# Substitutions in a nanobody against a Bacillaceae sporulation protein

A phenylalanine stood out at this site, a large aromatic ring on a set of strands otherwise rich in serine, asparagine and charged residues. It belonged to the target, a sporulation protein from Bacillaceae, of which the sequence below may be a single domain.

Target sequence: MMLKDYLTKMKIGLPKTMVHLDRDVYVAGSVINGTIEIKGGLIKNKIKRYDIDLISTDTHDSIEETLNSHSVFCSLECCPNQTGKISFLLNVPDDIQHISNDFFNYSLSINIDFGNANNITQNVPILIDRH

Starting nanobody (VHH): AVQLQASGGGFVQPGGSLRLSCAASGFTIRYKAMNWFRQAPGKEREFVSEIAGSDDNVYYADSVKGRFTISRDNSKNTVYLQMNSLRAEDTATYYCAKRQPSRRGISRYRYWGQGTQVTVSS

The two are predicted to dock like this:
Amino acid sequence: MMLKDYLTKMKIGLPKTMVHLDRDVYVAGSVINGTIEIKGGLIKNKIKRYDIDLISTDTHDSIEETLNSHSVFCSLECCPNQTGKISFLLNVPDDIQHISNDFFNYSLSINIDFGNANNITQNVPILIDRH
Amino acid sequence: AVQLQASGGGFVQPGGSLRLSCAASGFTIRYKAMNWFRQAPGKEREFVSEIAGSDDNVYYADSVKGRFTISRDNSKNTVYLQMNSLRAEDTATYYCAKRQPSRRGISRYRYWGQGTQVTVSS
């Protein structure tokens, strides 16, 4: 087992992500246009699946609800010292009932699955206002 | 209460076809990722198909690709699985589920219901 494989099993040297969104604040019925920048880690990885979920969280009981989801099964290479980009579109549903309620927070949950025990999960807070 | 009711299973000879339905109540399937899974006796539950929430992208396990078709009808709040060219290895209980983010011990799939039995035998 190479040292690189050992470090990867400890999640050291995995790819790093940065998420860029087209707006700071969204409203019901709008479209989130985002980009995931993925900087390669110590070894070559292959992305097998990525998921982007719009989540509401009730701050009182921490119950989460998925408001919309986007998933892609793929075979994208993620090489060391390289930066890749994934662009996505995700609708904010037009029938959200608890927008602008102080007891709910909204976020994007991004999961990138490499097909083995390795994955990256990133939570990106977003603001959703009333019209 | 949130429920998913799978139906449409039955007995069929190899090469036959069945159409499964998954009626949702207590939530709207529009914008939700919805899934079919199956479980044969003595085996773990396995992924069959997913229809994404946003753009209705569809995904299939390799073992069923080209033979099965997932679809949805938002107006009927129902997900379908059209199964063609059925084989003995497709024999299982079929479940539908709603996908949610998997984190901190929270299962990625929810509201399994009782499922519907599909039996393929000569």
């Amino acid at each position: 087992m190479m040292l690189k494989d050992y470090l990867t099993k400890m999640k050291i040297g995995l790819p790093k992500t940065m998420v860029h969104l087209d707006r700071d604040v969204y409203v019901a019925g709008s479209v989130i246009n985002g980009t995931i920048e993925i900087k390669g880690g110590l070894i070559k990885n292959k992305i097998k699946r990525y998921d982007i979920d719009l989540i509401s969280t009730d701050t009182h009981d921490s119950i989460e609800e998925t408001l919309n989801s986007h998933s892609v099964f793929c075979s994208l290479e993620c090489c060391p010292n390289q930066t890749g980009k994934i662009s996505f579109l995700l609708n904010v549903p037009d029938d959200i009932q608890h927008i602008s309620n102080d007891f709910f927070n909204y976020s994007l949950s991004i999961n990138i699955d490499f097909g083995n025990a390795n994955n990256i999960t990133q939570n990106v807070p977003i603001l959703i206002d009333r019209h | 209460a949130v429920q998913l009711q799978a139906s449409g299973g039955g007995f069929v000879q190899p090469g036959g076809s069945l159409r499964l339905s998954c009626a949702a109540s207590g939530f709207t399937i529009r914008y939700k990722a919805m899934n079919w899974f199956r479980q044969a006796p003595g085996k773990e539950r396995e992924f069959v198909s997913e229809i994404a929430g946003s753009d209705d992208n569809v995904y299939y396990a390799d073992s069923v690709k080209g033979r099965f078709t997932i679809s949805r009808d938002n107006s009927k709040n129902t997900v379908y699985l059209q199964m063609n060219s059925l084989r003995a290895e497709d024999t299982a209980t079929y479940y539908c589920a709603k996908r949610q983010p998997s984190r901190r011990g929270i299962s990625r799939y929810r509201y399994w219901g009782q499922g519907t039995q599909v039996t393929v035998s000569s």

All structures and outcomes here were computed by a predictive model, and none was tested experimentally. Residues are numbered sequentially along each chain, not by an antibody scheme.

In the starting complex, that ring, target F73, lay against binder F47 and Y59. Binder Y31 and G53 formed backbone-to-backbone hydrogen bonds with target S69. Salt bridges joined binder E50, R99 and R103 to target R49, D53 and E64, respectively. Each design below was made from, and compared with, the best one so far, called the template.

## I to G at position 106

Replacing I with G at position 106, in CDR3, greatly improved predicted binding. The isoleucine had made no consistent contact, whereas the glycine backbone formed a hydrogen bond with target N111. Glycine lacks a side chain and allows unusual backbone angles, which probably let the loop settle against the strand.

The effects spread to CDR2, where binder E50 came against target F73 and binder S54 gained hydrogen bonds to target S69 and H70. Target S71 meanwhile lost its hydrogen bonds to binder E50 and R99 and its packing with Y59. This design became the template.

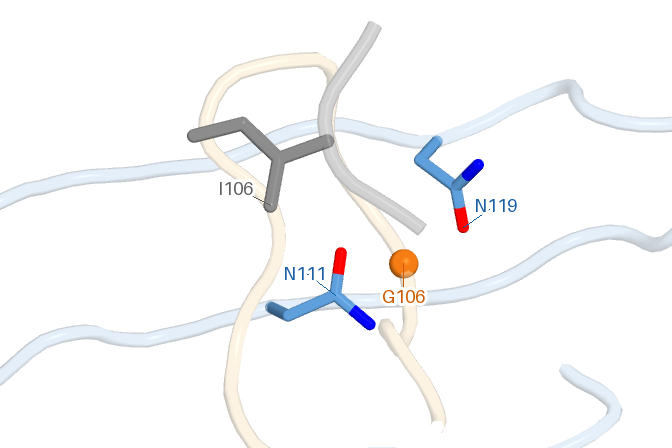
I to G at position 106 near target N111 and N119, with the old binder laid onto the new pose, the old side chain in gray, the new residue in orange and target residues in blue. In every panel, a dashed line is a polar contact in that particular model; the discussion ignores those that don't recur across predictions.

## Y to R at position 59

Predicted binding was reduced by Y to R at position 59, in CDR2. The arginine still lay against target F73, but it lacked the tyrosine's hydrogen bond to the backbone of target S71 and brought a positive charge close to target R49. Binder F47 also lost contact with target F73, and binder R99 lost a hydrogen bond to target S69. Repulsion and poorer aromatic packing may both have contributed, and the template kept Y59.

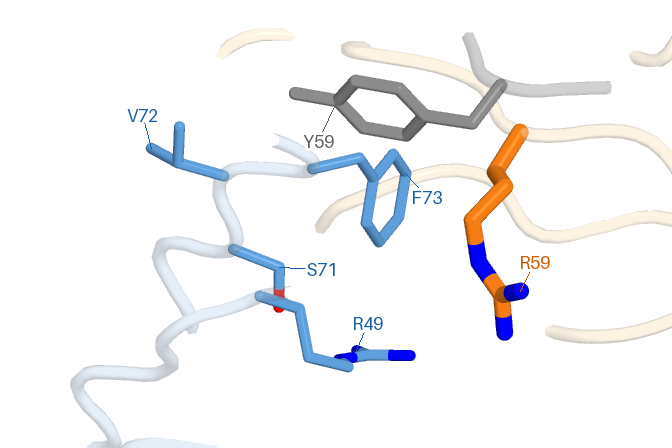
Y to R at position 59, with target R49, S71, V72 and F73.

## S to E at position 107

With S to E at position 107, in CDR3, predicted binding was sharply reduced. The serine had only grazed target R49 and D51, and the glutamate found no lasting partner. The binder shifted, gaining contacts around target S71 while its Y31 and S54 lost their backbone bonds to target S69. A longer, acidic side chain may have been hard to fit near target D51. The substitution was dropped.

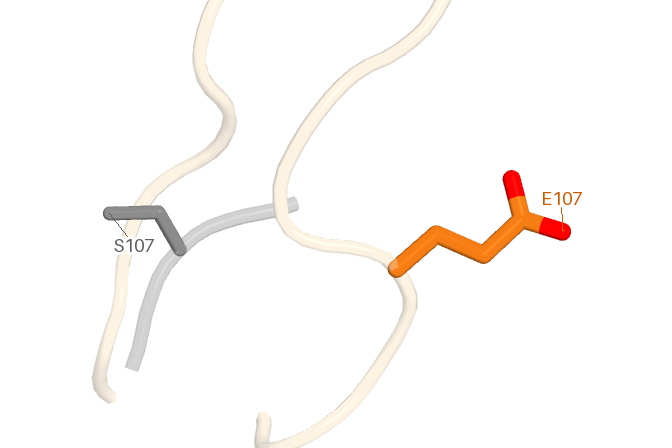
S to E at position 107, with the old binder laid onto the new pose.

## G to E at position 106

Changing G to E at position 106 strongly reduced predicted binding. The model could no longer place the binder reliably, so there were no new contacts to compare with the glycine's bond to target N111. Since both a hydrophobic and an acidic residue fared far worse than glycine, this spot seemed to need minimal bulk or glycine's backbone freedom. G106 stayed.

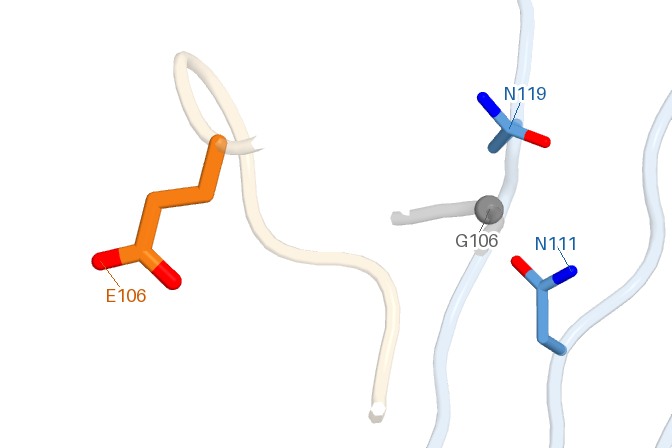
G to E at position 106 near target N111 and N119, with the variant laid onto the template's pose.

## P to E at position 101

The design with P to E at position 101, in CDR3, showed greatly reduced predicted binding. The proline had rested against target D53, I55 and S109, while the variant had no dependable pose. Glutamate would remove a ring that stiffens the loop and put a negative charge beside target D53, either of which could explain the loss. The proline was retained.

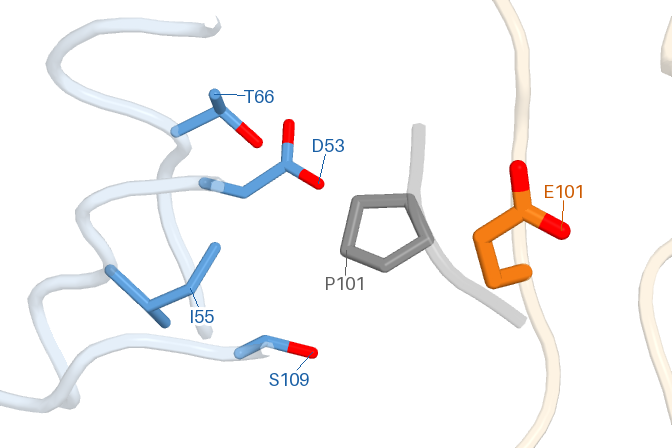
P to E at position 101, overlaid on the template's pose, with target D53, I55, T66 and S109.

## V to T at position 58

Substituting V to T at position 58, in CDR2, improved predicted binding. Neither residue touched the target consistently, so the contacts did not explain the gain. Threonine has nearly the shape of valine, with a hydroxyl in place of a methyl, and may have acted within the nanobody itself. T58 joined G106 in the template.

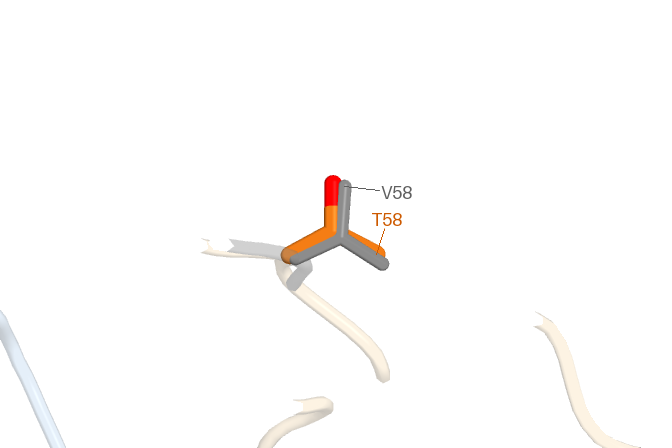
V to T at position 58, with no target residue near enough to be drawn.

## D to E at position 55

Predicted binding was much reduced after D to E at position 55, in CDR2. The aspartate had brushed target H70, and the glutamate held no stable contact. Next door, binder S54 lost its backbone bond to target S69 and both its hydrogen bond and packing with target H70, bonding to target N91 instead. With the charge conserved, one extra methylene was apparently enough to disturb the loop. The template kept D55.

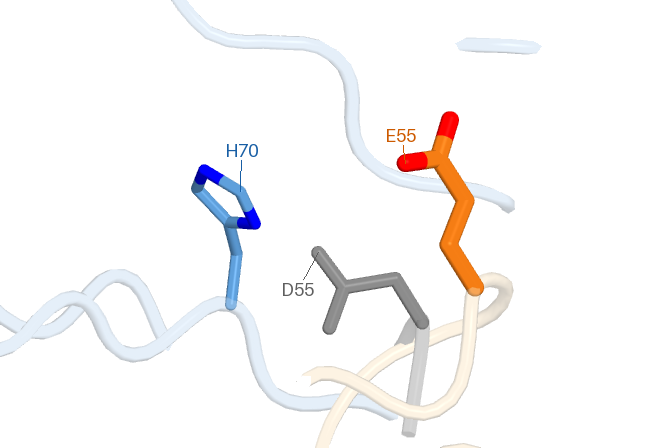
D to E at position 55, with target H70.

## Y to E at position 109

Exchanging Y to E at position 109, in CDR3, reduced predicted binding. The tyrosine had made only glancing contact with target R49, and the glutamate formed no salt bridge in its place. The pose moved: binder P101 left target I55 and S109, and binder G106 lost its bond to target N111. New hydrogen bonds from binder K32 and S102 evidently did not compensate. The tyrosine, which may have supported the loop's shape, was kept.

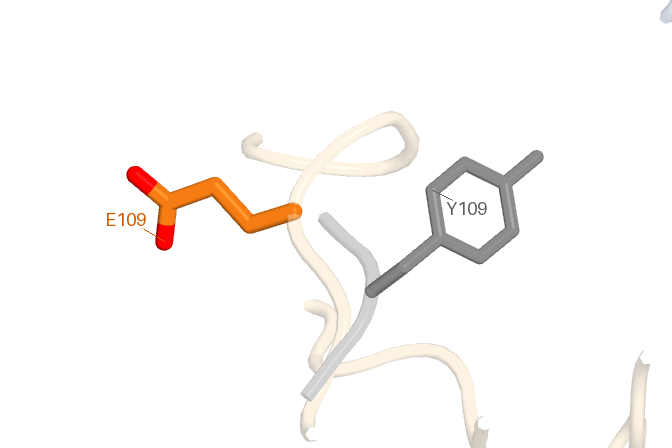
Y to E at position 109, with the old binder superimposed on the new pose.

## A to P at position 52

For A to P at position 52, in CDR2, predicted binding was severely reduced. The alanine had lightly touched target S71, and the proline made similarly faint contact with target S69 and S71. Packing was lost elsewhere, between binder S54 and target H70 and between binder P101 and target S109. Proline restricts the backbone and removes its amide hydrogen, so it may have distorted the loop. It was not carried forward.

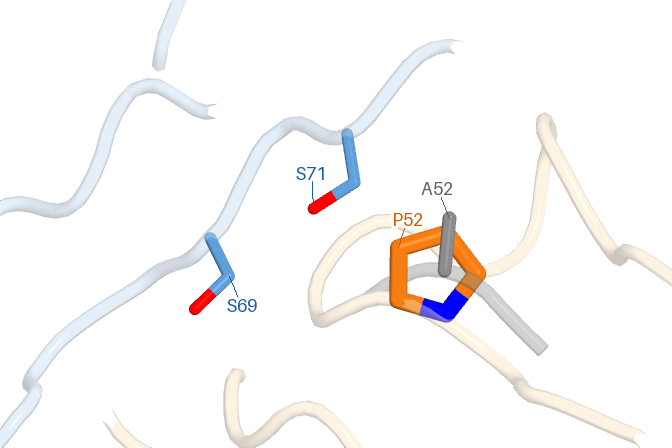
A to P at position 52, with target S69 and S71.

## G to Y at position 105

The substitution of G to Y at position 105, in CDR3, greatly reduced predicted binding. The glycine had sat just within reach of target N111, N119 and T121, and with tyrosine no reliable complex emerged. There was probably too little room for a ring where the loop passed over these residues. G105 remained.

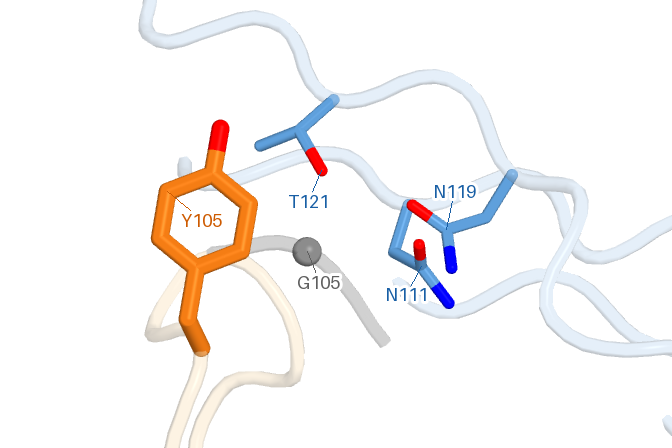
G to Y at position 105, placed on the template's pose, with target N111, N119 and T121.

## A to S at position 52

Predicted binding was improved by A to S at position 52. Where alanine had merely brushed target S71, serine formed a hydrogen bond to its backbone. The same target residue also regained a hydrogen bond from binder E50 and packing from binder Y59. A small hydroxyl plausibly satisfied a backbone group without crowding its neighbors. The template now carried S52, T58 and G106.

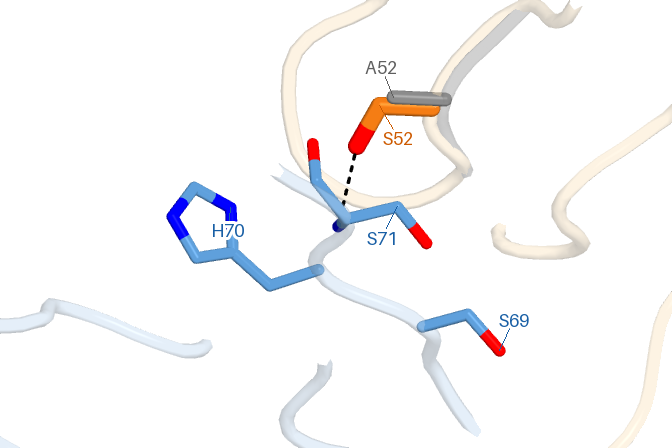
A to S at position 52, with target S69, H70 and S71.

## S to Q at position 54

Going from S to Q at position 54, in CDR2, left predicted binding essentially unchanged. The glutamine kept the backbone bond to target S69 and the packing against H70, but gave up the hydrogen bond to H70. It reached farther across the target, lying against L90 and N91 and bonding to N68 and the backbones of L89 and N91. The cost of ordering and desolvating a longer polar side chain may have offset those additions. The template kept S54.

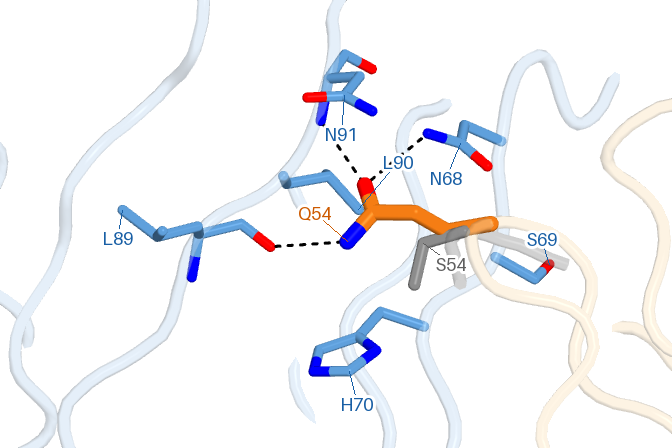
S to Q at position 54, with target N68, S69, H70, L89, L90 and N91.

## R to W at position 99

With R to W at position 99, in CDR3, predicted binding was heavily reduced. The arginine had formed salt bridges with target D51 and D53, despite lying near target R49. The tryptophan variant could not be positioned with confidence. A bulky, neutral ring cannot balance that acidic pair, a likely reason for the loss, and R99 stayed.

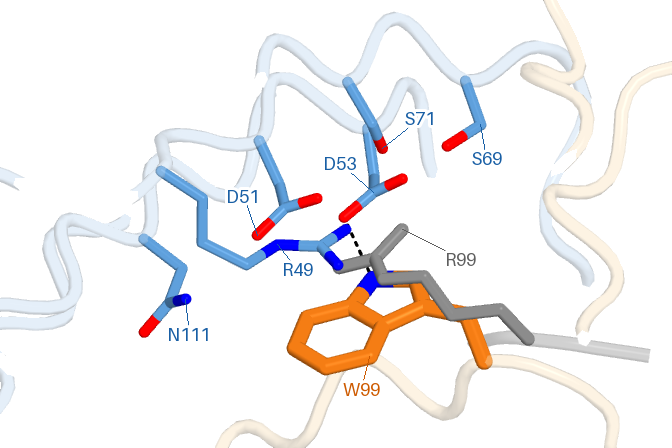
R to W at position 99, overlaid on the template's pose, with target R49, D51, D53, S69, S71 and N111.

## S to V at position 52

Changing S to V at position 52 sharply reduced predicted binding. Valine pressed against target S69 and S71 but could not make the serine's hydrogen bond. Binder G53 and S54 lost their backbone bonds to target S69, and binder E50 lost its bond to target S71. New contacts, including a salt bridge from binder R30 to target D95, did not make up the difference. Taken with alanine and proline, this suggested a tight spot suited to a small, unbranched, preferably polar residue. S52 was retained.

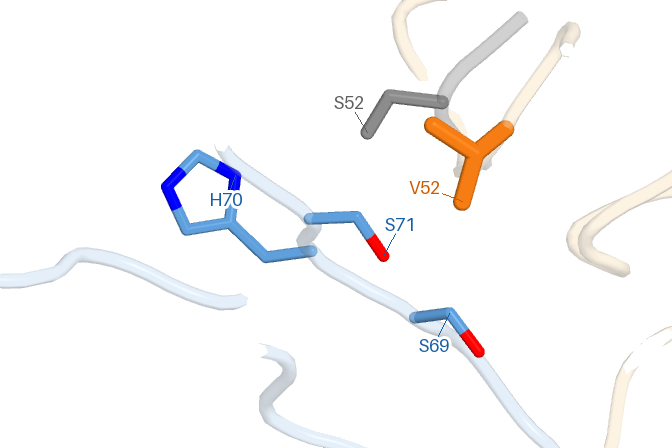
S to V at position 52, with target S69, H70 and S71.

## G to T at position 53

Predicted binding was greatly reduced by G to T at position 53, in CDR2. The glycine had paired its backbone with that of target S69, and the variant yielded no trustworthy pose. A branched side chain probably blocked this close approach or strained the turn, so the substitution was discarded.

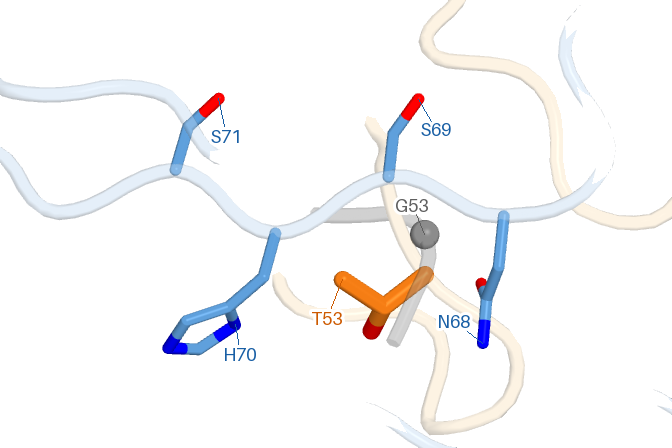
G to T at position 53, laid onto the template's pose, with target N68, S69, H70 and S71.

## The final design and what this target wants

The best design combined I to G at position 106, V to T at position 58 and A to S at position 52. Its predicted binding was greatly improved over the start, and its interface was modelled with confidence.

Final sequence: AVQLQASGGGFVQPGGSLRLSCAASGFTIRYKAMNWFRQAPGKEREFVSEISGSDDNTYYADSVKGRFTISRDNSKNTVYLQMNSLRAEDTATYYCAKRQPSRRGGSRYRYWGQGTQVTVSS

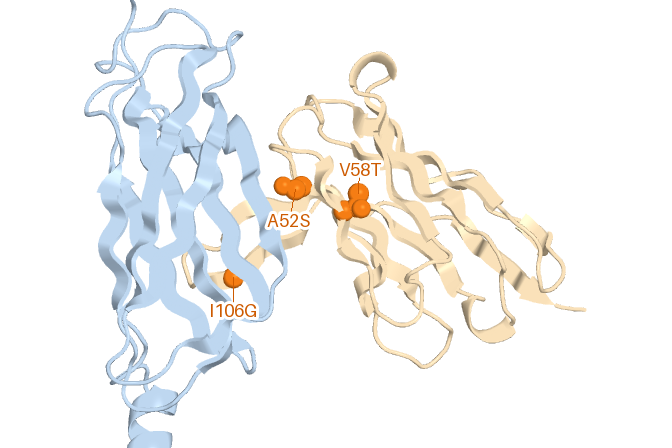
The whole final complex, with the target in pale blue, the binder in pale orange and the side chains that differ from the start as orange spheres.

The predictions favored a binder lying close along the target strand from S69 to F73. Binder Y31, G53 and S54 supplied backbone bonds to target S69. Binder E50, S52 and Y59 hydrogen-bonded to target S71, with a small hydroxyl side chain preferred at 52, and the rings of binder F47 and Y59 met target F73. Binder position 54 accepted either serine or glutamine, while threonine was preferred to valine at 58 without any steady contact.

In CDR3, the predictions favored arginine at 99 for target D51 and D53, proline at 101 against target I55 and its neighbors, and glycines at 105 and 106 beside target N111. They disfavored larger residues at binder positions 53, 105 and 106, valine or proline at 52, and arginine at 59 near target R49. Glutamate reduced predicted binding everywhere it was introduced, even at binder positions 55, 107 and 109, so a residue that hardly touched the target was not necessarily free to change.